# A minibinder at the surface of a bacterial DNA-deoxyinosine glycosylase

The starting design is an 87-residue, four-helix minibinder set against a bacterial DNA-deoxyinosine glycosylase.

Target sequence: MQIHSFGPIVDENSKVLILGSIPGVKSLEKNQYYGHPRNQFWKIIYTMFDEKVEEDYEKKVRFLLTHKIALWDVVKSCYREGSLDSNIKKPEINDFGMLFSKYPNIKFIFFNGSKAEEIFKRKVDKELVRGKQLFRLPSTSPARAISFNEKLKYWMKIKEYLKE

Starting design: MPELSPPSRRLLERAEEIRRRSRGEERVQELVRVLEEMVARLQASSPEDREAGDNLAAFIAEQVREFRGGKISDEDFLEFALEVFAD

Predicted complex (target, then binder):
């Protein structure tokens, strides 16, 4: 079965890019980034700006863009095949060359979790990120079992780079 | 980034061993036992760690249901389990 990630949330004013690896099951079912009720992404984003999480997804998308935050995933598509060894077969990576060419104000990349960072650094040409700064943040997934306040402590770094 | 404690590293090593030695339903059952030890450690700790442990426990139960319902493979479940220790 082939899995496809979502298109990017981005505009010409975006300065920070947040990258996950691929959407989870609940996100795919809802057709929404970070749709799982136990994923703390949206709560973290809103708390960074001292605001309460909004329920309406289109307002969440606008909230990101208003704060110059872009959102995407590293993997465009992949397979689950019946072979013995493969969780992810033939991963197709999103076109970061096109993204950075079209949105040149993106200067800071934050990986939501180590998997996104690992795939990106392995598969994406280093020349495409020349002049940009890359950071890894603790995953917002409930699989990353540290407290909300601990995650928030690291995620607040995004706000520092938005001021630049 | 927080580092794994020595007990958590042992759980990660066990999960890696399970990855190499088993698959299917057996793999998922063995991984659940490893993950439940992590949950127990969190639940026995500070209030914040207890809450994180409770959230993880609920998520494990959900992932088991997704596996048995055919929405995720045992390899997807393994990847989830390794994420618990990777960040």
């Amino acid at each position: 079965m082939q899995i496809h990630s979502f298109g990017p949330i981005v505009d010409e004013n975006s300065k920070v890019l947040i990258l996950g690896s691929i959407p989870g099951v609940k996100s795919l079912e809802k057709n929404q980034y970070y749709g799982h009720p136990r994923n703390q992404f949206w709560k973290i984003i809103y708390t960074m700006f001292d605001e309460k999480v909004e329920e309406d997804y289109e307002k969440k998308v606008r909230f990101l863009l208003t704060h110059k935050i872009a959102l995407w995933d590293v993997v465009k598509s992949c397979y689950r095949e019946g072979s013995l060894d493969s969780n992810i077969k033939k991963p197709e990576i999103n076109d970061f060359g096109m993204l950075f060419s079209k949105y040149p104000n993106i200067k800071f990349i934050f990986f939501n979790g180590s998997k996104a960072e690992e795939i990106f650094k392995r598969k994406v040409d280093k020349e495409l990120v020349r002049g940009k700064q890359l950071f890894r943040l603790p995953s917002t997934s409930p699989a990353r079992a540290i407290s909300f306040n601990e995650k928030l402590k690291y995620w607040m770094k995004i706000k520092e780079y938005l001021k630049e | 980034m927080p580092e794994l404690s020595p007990p958590s590293r042992r759980l990660l090593e066990r999960a890696e061993e399970i990855r190499r030695r088993s698959r299917g339903e057996e793999r998922v059952q063995e991984l659940v036992r490893v993950l439940e030890e992590m949950v127990a450690r969190l639940q026995a700790s500070s209030p914040e760690d207890r809450e994180a442990g409770d959230n993880l426990a609920a998520f494990i139960a959900e992932q088991v249901r997704e596996f048995r319902g055919g929405k995720i493979s045992d390899e997807d479940f393994l990847e989830f389990a390794l994420e618990v220790f990777a960040d």

Helices 3 and 4 face the target's loop from P138 to S147. Binder A52, L56, F59, F80 and V84 supply nonpolar contact, while E48, E62, D76 and E79 reach target S147, H36, R80 and K115, respectively. Both ends of the binder also meet the target, M1 at P138 and D87 at S114, S139 and R144.

The structures and outcomes here come from a prediction model, and none is a laboratory measurement. Each variant is compared with the parent sequence, the best design up to that point. Substitutions always refer to the binder.

## I60L, Q63H and D87N

I60 and Q63, in helix 3, have no lasting target contact. Terminal D87 hydrogen-bonds to target S114, S139 and R144. Predicted affinity is essentially unchanged, and the parent stays. N87 retains bonds to S114 and R144, and H63 grazes target L84, although the bridge from binder D76 to target R80 disappears. A neutral amide seems able to stand in for aspartate here.

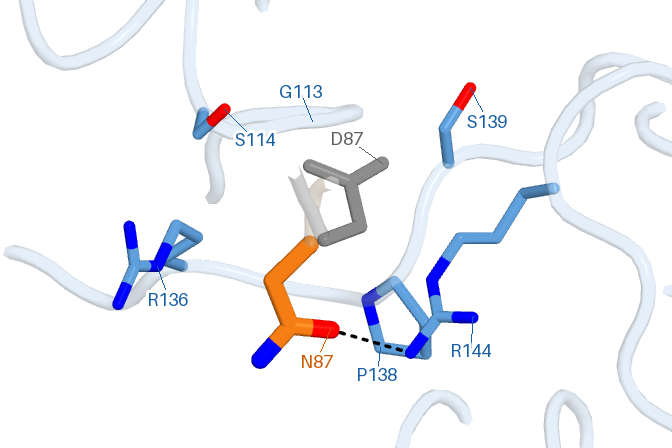
D87N near target S114, S139 and R144, with the old side chain gray, the new one orange and target residues blue. In every panel, a dashed line is a polar contact in that particular model; the text counts only contacts that most of the models share.

## E62Q, V84S and D87Y

E62 hydrogen-bonds to target H36, V84 rests against target A143, and D87 makes its terminal polar contacts. The calculation disfavors this variant. The binder shifts, Q62 loses H36, S84 forms a backbone bond with target A145, and Y87 lies against target P138, I146 and E150. The added aromatic contact apparently fails to repay the lost hydrogen bonds.

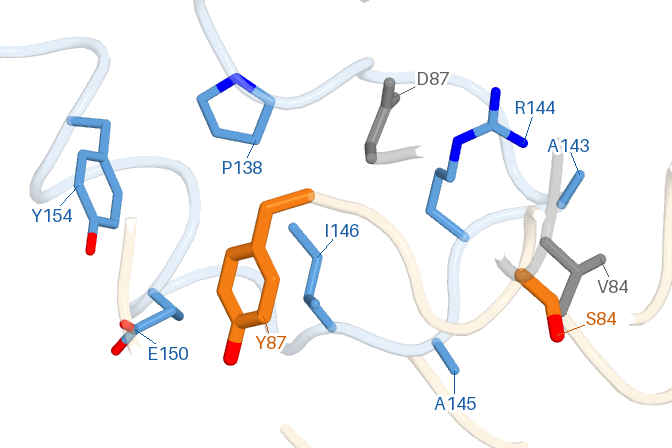
D87Y and V84S beside target P138, A143, A145 and I146.

## N55Q, I60S and A86V

In helix 3, N55 brushes target R38 and I60 makes no steady contact, nor does A86 in the tail. Predicted affinity is higher, and this variant becomes the parent sequence. Q55 and V86 only skim target R38 and R144, but the binder settles differently: F59 gains target R38 and A143, and the V84 backbone bonds to R144. The benefit may come from this reseating, which cannot be assigned to one substitution.

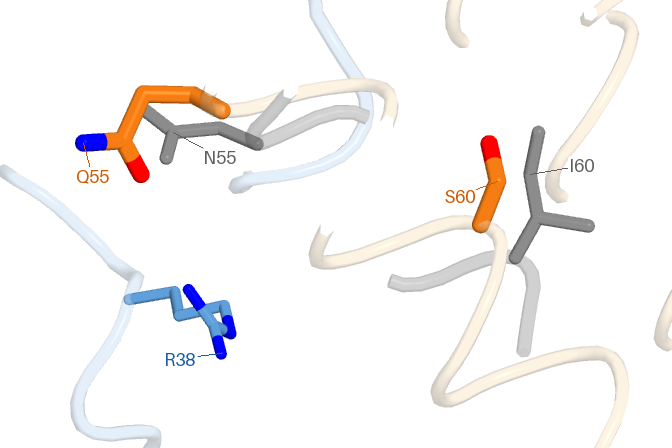
N55Q and I60S, shown with target R38.

## E79D, L82K and E83Q

All three lie in helix 4. E79 forms a salt bridge with target K115, L82 has no target partner, and E83 lightly touches target S141, A143 and R144. The variant is strongly disfavored by the calculation. The shorter D79 loses the bridge, K82 finds no partner, and Q83 stays in light contact. Binder V84 also loses its backbone bonds to target R144 and A145, suggesting that helix 4 is less well seated.

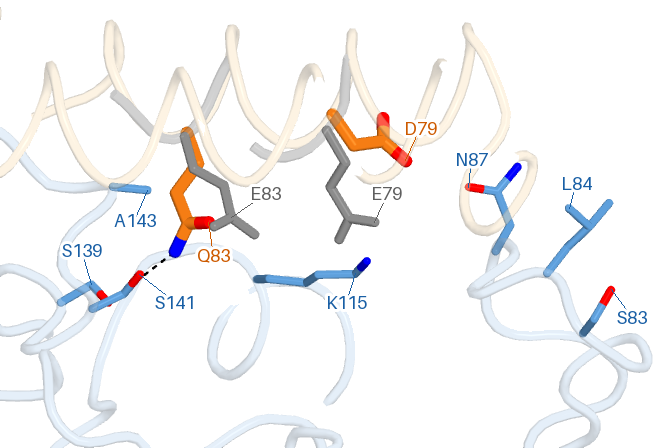
E79D and E83Q near target N87, K115, S141 and A143.

## V64G and D76E

V64, in helix 3, has no steady target contact, and D76, in helix 4, skims target G82 and S83. Predicted affinity falls, even though E76 reaches target R80 to form a salt bridge. Glycine may destabilize helix 3 enough to outweigh an exposed charge pair, but the two effects are not separated.

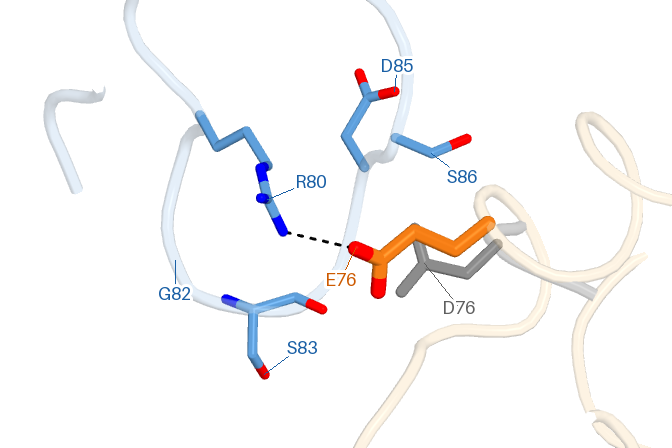
D76E beside target R80, G82 and S83.

## E48R, L56Y and D76Y

E48 hydrogen-bonds to target S147 and N149, L56 grazes target A143 and A145, and D76 sits near target G82 and S83. The calculation disfavors this combination by a wide margin and cannot place the binder reliably. Reversing the charge at 48 could disrupt its hydrogen bonds, and either tyrosine could crowd the interface.

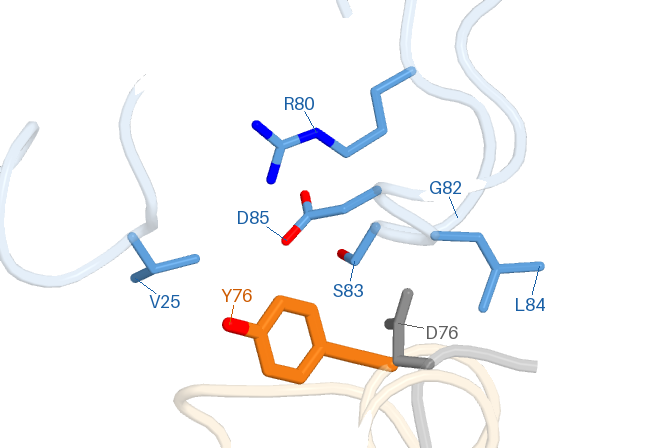
D76Y with target R80, G82, S83 and D85.

## R19A, L42E and A58Y

R19, in helix 1, does not engage the target. L42, in helix 2, just reaches target A145, and A58, in helix 3, just reaches target R38. Predicted affinity is much lower, and no dependable binding mode emerges. The slight original contacts explain little, though a charge in place of leucine might disturb the binder's own packing.

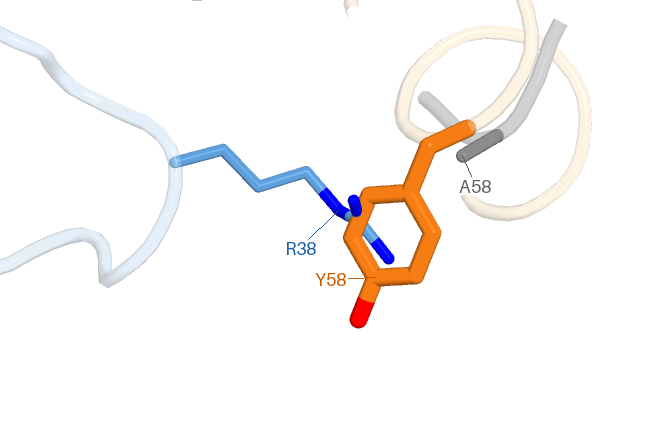
A58Y near target R38, with the variant overlaid on the parent's pose.

## L42I and E83F

L42 brushes target A145, while E83 lies at the edge of target S141, A143 and R144. This pair is heavily disfavored by the calculation. I42 keeps the light contact and F83 presses against A143, but binder V84 loses its backbone bonds and binder P2 leaves target Y154. The new packing may come at the expense of the backbone's fit to the loop.

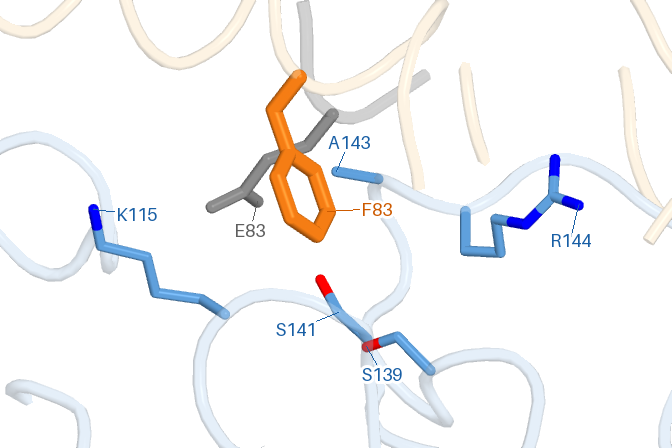
E83F beside target S141, A143 and R144.

## F59W, E75I, F80L and D87L

F59 nestles among target H36, R38, P142 and A143. E75 grazes target N87, F80 contacts target A143, and D87 forms a salt bridge with target R144. Predicted affinity drops sharply, and the binder's position becomes uncertain. Resizing both phenylalanines while removing a terminal polar side chain probably disturbs several supports at once.

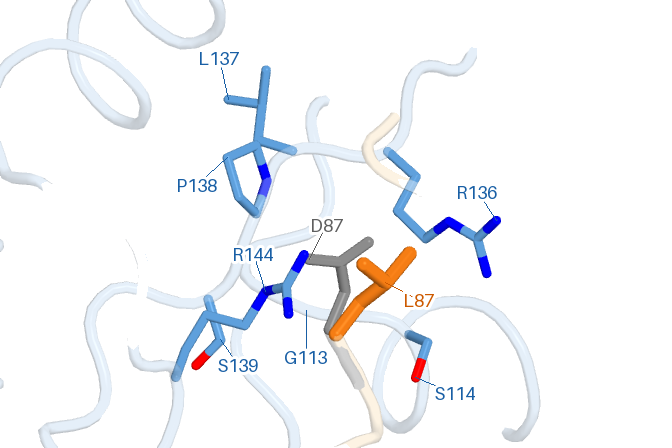
D87L near target S114, P138, S139 and R144.

## E13D and E83H

E13, in helix 1, has no target contact, and E83 only skirts target S141, A143 and R144. The calculation favors this variant, which is carried forward. H83 lies against A143 and hydrogen-bonds to target S139, while binder Q55 gains a bond to the target R38 backbone. Histidine offers both a ring and polar atoms, whereas glutamine and phenylalanine each offer only one of these. That makes it the likelier contributor, although D13, still without contact, is not tested separately.

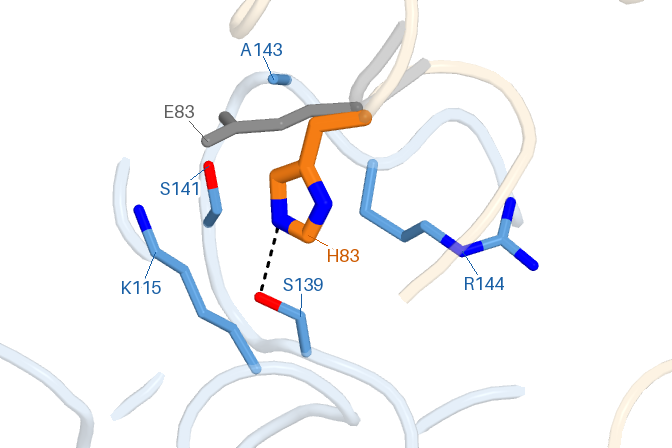
E83H among target S139, S141, A143 and R144.

## A52E, E62S, F80I and D87S

A52 sits close to target I146 and S147, E62 bonds to target H36, and F80 contacts target A143. D87 binds target R144 and the S139 backbone. Predicted affinity is far lower. The binder adopts another pose, with I80 against target K115 and S87 bonding to target G24 and S27. Losing polar anchors while putting a larger, charged residue at 52 may make the original fit untenable.

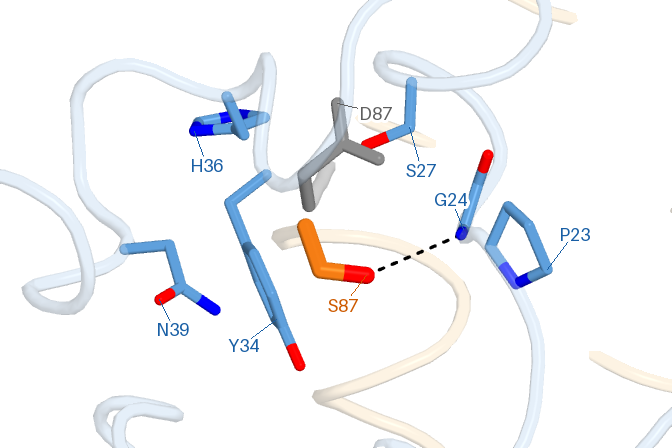
D87S near target G24 and S27, with the parent binder overlaid on the variant's pose.

## P2M, E62Y and H83Y

P2 fits against target P138, I146, E150 and Y154. E62 bonds to target H36, and H83 to target S139. The calculation strongly disfavors the variant and gives no trustworthy arrangement. Methionine lacks proline's compact rigidity, and the tyrosines may be too long to reproduce the hydrogen bonds.

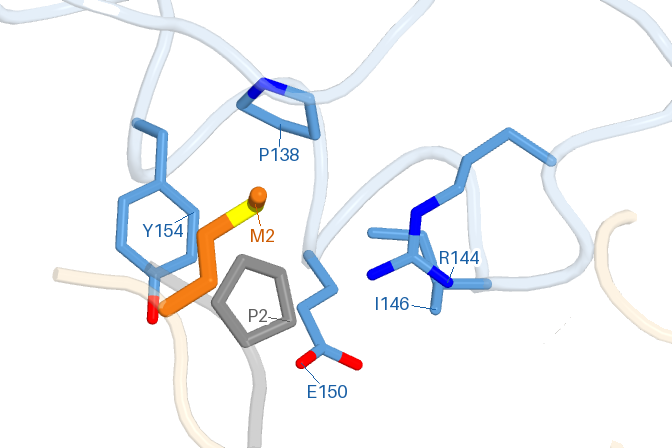
P2M beside target P138, I146, E150 and Y154.

## F80V, F85W and D87Y

F80 rests on target A143, the F85 backbone bonds to target R144, and D87 pairs with the same arginine. Here predicted affinity is much lower, with the placement unresolved. Valine may leave a gap, while the larger rings may crowd the C-terminal contacts.

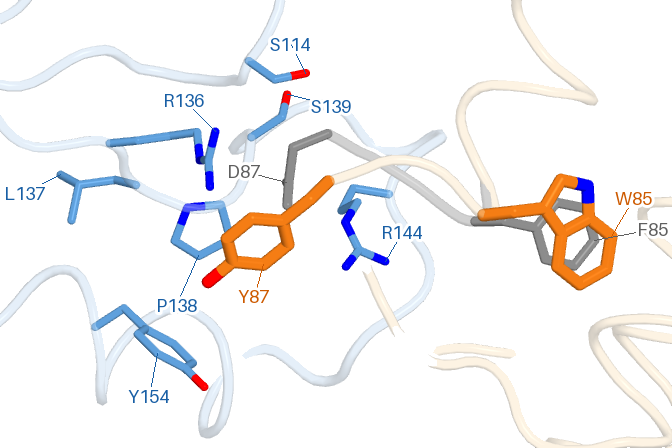
D87Y and F85W near target S114, P138, R144 and Y154.

## P2S, R23P, L56K and D87N

P2 occupies the target patch around P138 and Y154, and loop residue R23 has no target contact. L56 skims target A143 and A145, and D87 bridges to target R144. The variant is markedly disfavored by the calculation, which finds no reliable pose. Since D87N was tolerated in an earlier background, suspicion falls more on the others, such as lysine facing the target's alanines.

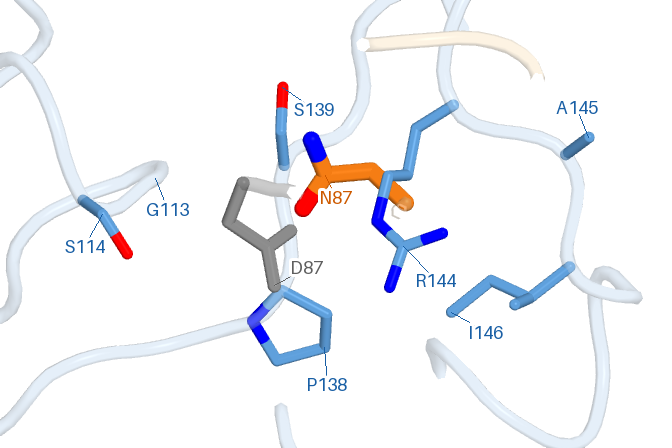
D87N near target S114, S139 and R144, with the variant overlaid on the parent's pose.

## Q55S, A58E, F59R and V84Y

Q55 bonds to target Q40 and the R38 backbone, A58 brushes R38, and F59 contacts target H36, R38, P142 and A143. V84 makes backbone bonds to target R144 and A145. Predicted affinity declines steeply, and the model cannot settle on a complex. Arginine at 59 would replace a nonpolar ring with a positive charge beside R38, a plausible liability among several.

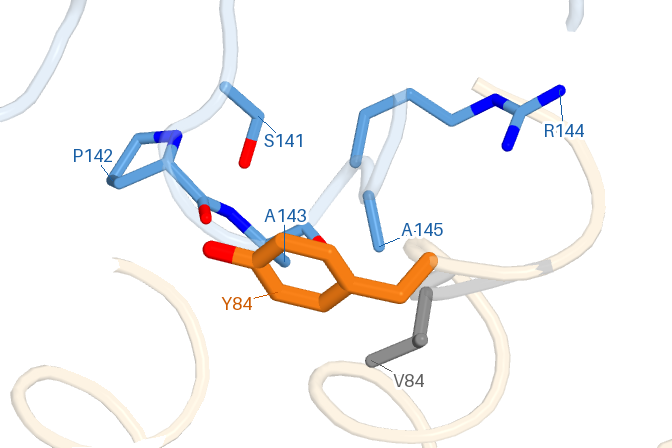
V84Y near target A143, R144 and A145, with the variant overlaid on the parent's pose.

## E36Q, M38E, R41Y and E48D

Of the helix 2 residues E36, M38 and R41, only M38 reaches the target, lightly at A145. E48, in helix 3, hydrogen-bonds to target N149. This variant is favored by the calculation and becomes the parent sequence. D48 keeps that bond and adds contact with target S147. Binder E51 bonds to the target F148 backbone, and binder A52 and L56 close against target I146 and A145. The shorter acid may let helix 3 sit closer, though the new helix 2 residues, none in steady contact, could act indirectly.

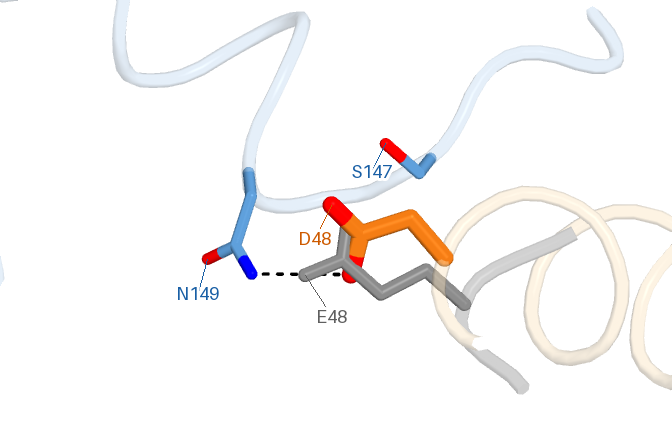
E48D beside target S147 and N149.

## D49N and R68K

Both residues belong to helix 3, and neither has a steady target partner. The calculation shows no real preference, so the parent is retained. N49 and K68 also stay clear of the target, as fits conservative substitutions outside the interface.

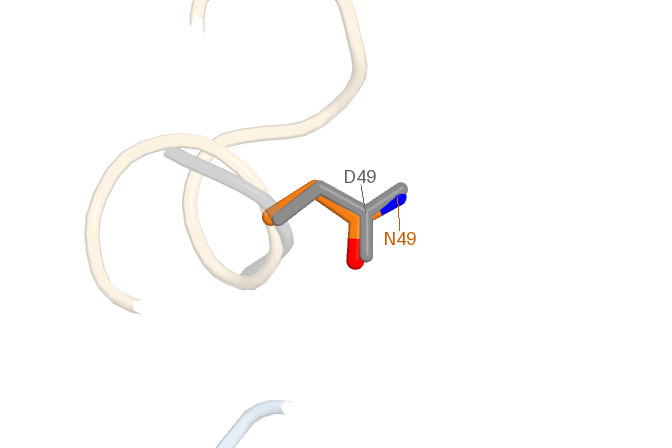
D49N, with no target residue near enough to be drawn.

## A52V and F85Y

A52 lies against target I146, and the F85 backbone bonds to target R144. Predicted affinity is much lower. Y85 preserves its bond, and V52 touches target A145, I146 and S147, yet binder D48 loses S147 and binder E51 loses its bond to target F148. Valine may wedge helix 3 away, although the added hydroxyl at 85 could also contribute.

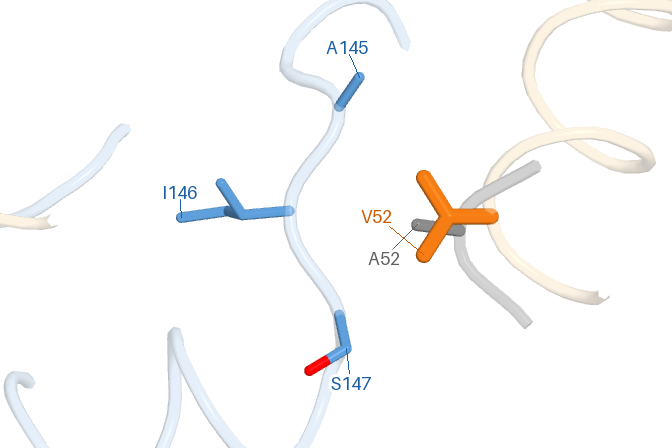
A52V against target A145, I146 and S147.

## The resulting design and what the target favors

The best design is the E36Q, M38E, R41Y and E48D variant, which also inherits N55Q, I60S, A86V, E13D and E83H. Its interface is confidently modelled, and its predicted affinity is far higher than that of the starting design.

Final design: MPELSPPSRRLLDRAEEIRRRSRGEERVQELVRVLQEEVAYLQASSPDDREAGDQLAAFSAEQVREFRGGKISDEDFLEFALHVFVD

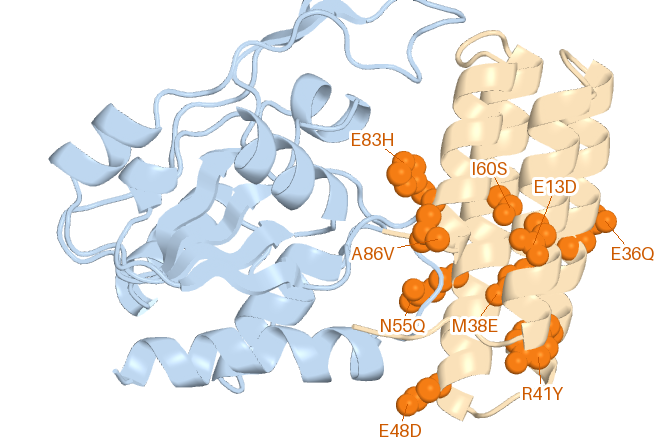
The whole final complex, with the target pale blue, the binder pale orange and side chains that differ from the start as orange spheres.

The predictions favor a close fit around the target loop from P138 to S147, though grouped substitutions make each positional preference an inference. On binder helix 3, they favor a short acid at 48 beside target S147 and N149, E51 reaching the target F148 backbone, a small alanine at 52 and leucine at 56. F59 supplies a ring against target H36, R38, P142 and A143, with E62 adding polar bonds to H36 and R38.

On helix 4, they favor glutamate at 79, and F80 and H83 against target A143, although the final model shows neither the E79 bridge to target K115 nor the H83 bond to target S139. The backbone of binder V84 and F85 should stay within bonding distance of target R144. The termini suit a compact proline at 2, against target P138 and Y154, and aspartate at 87 beside R144, with asparagine tolerated in the starting background.

The calculations argue against extra bulk at 52, large aromatics at 83 or 87, positive charge at 48, 56 or 59, and glycine within helix 3. Above all, they disfavor gaining a local contact at the cost of the hydrogen bonds that seat the binder on the loop.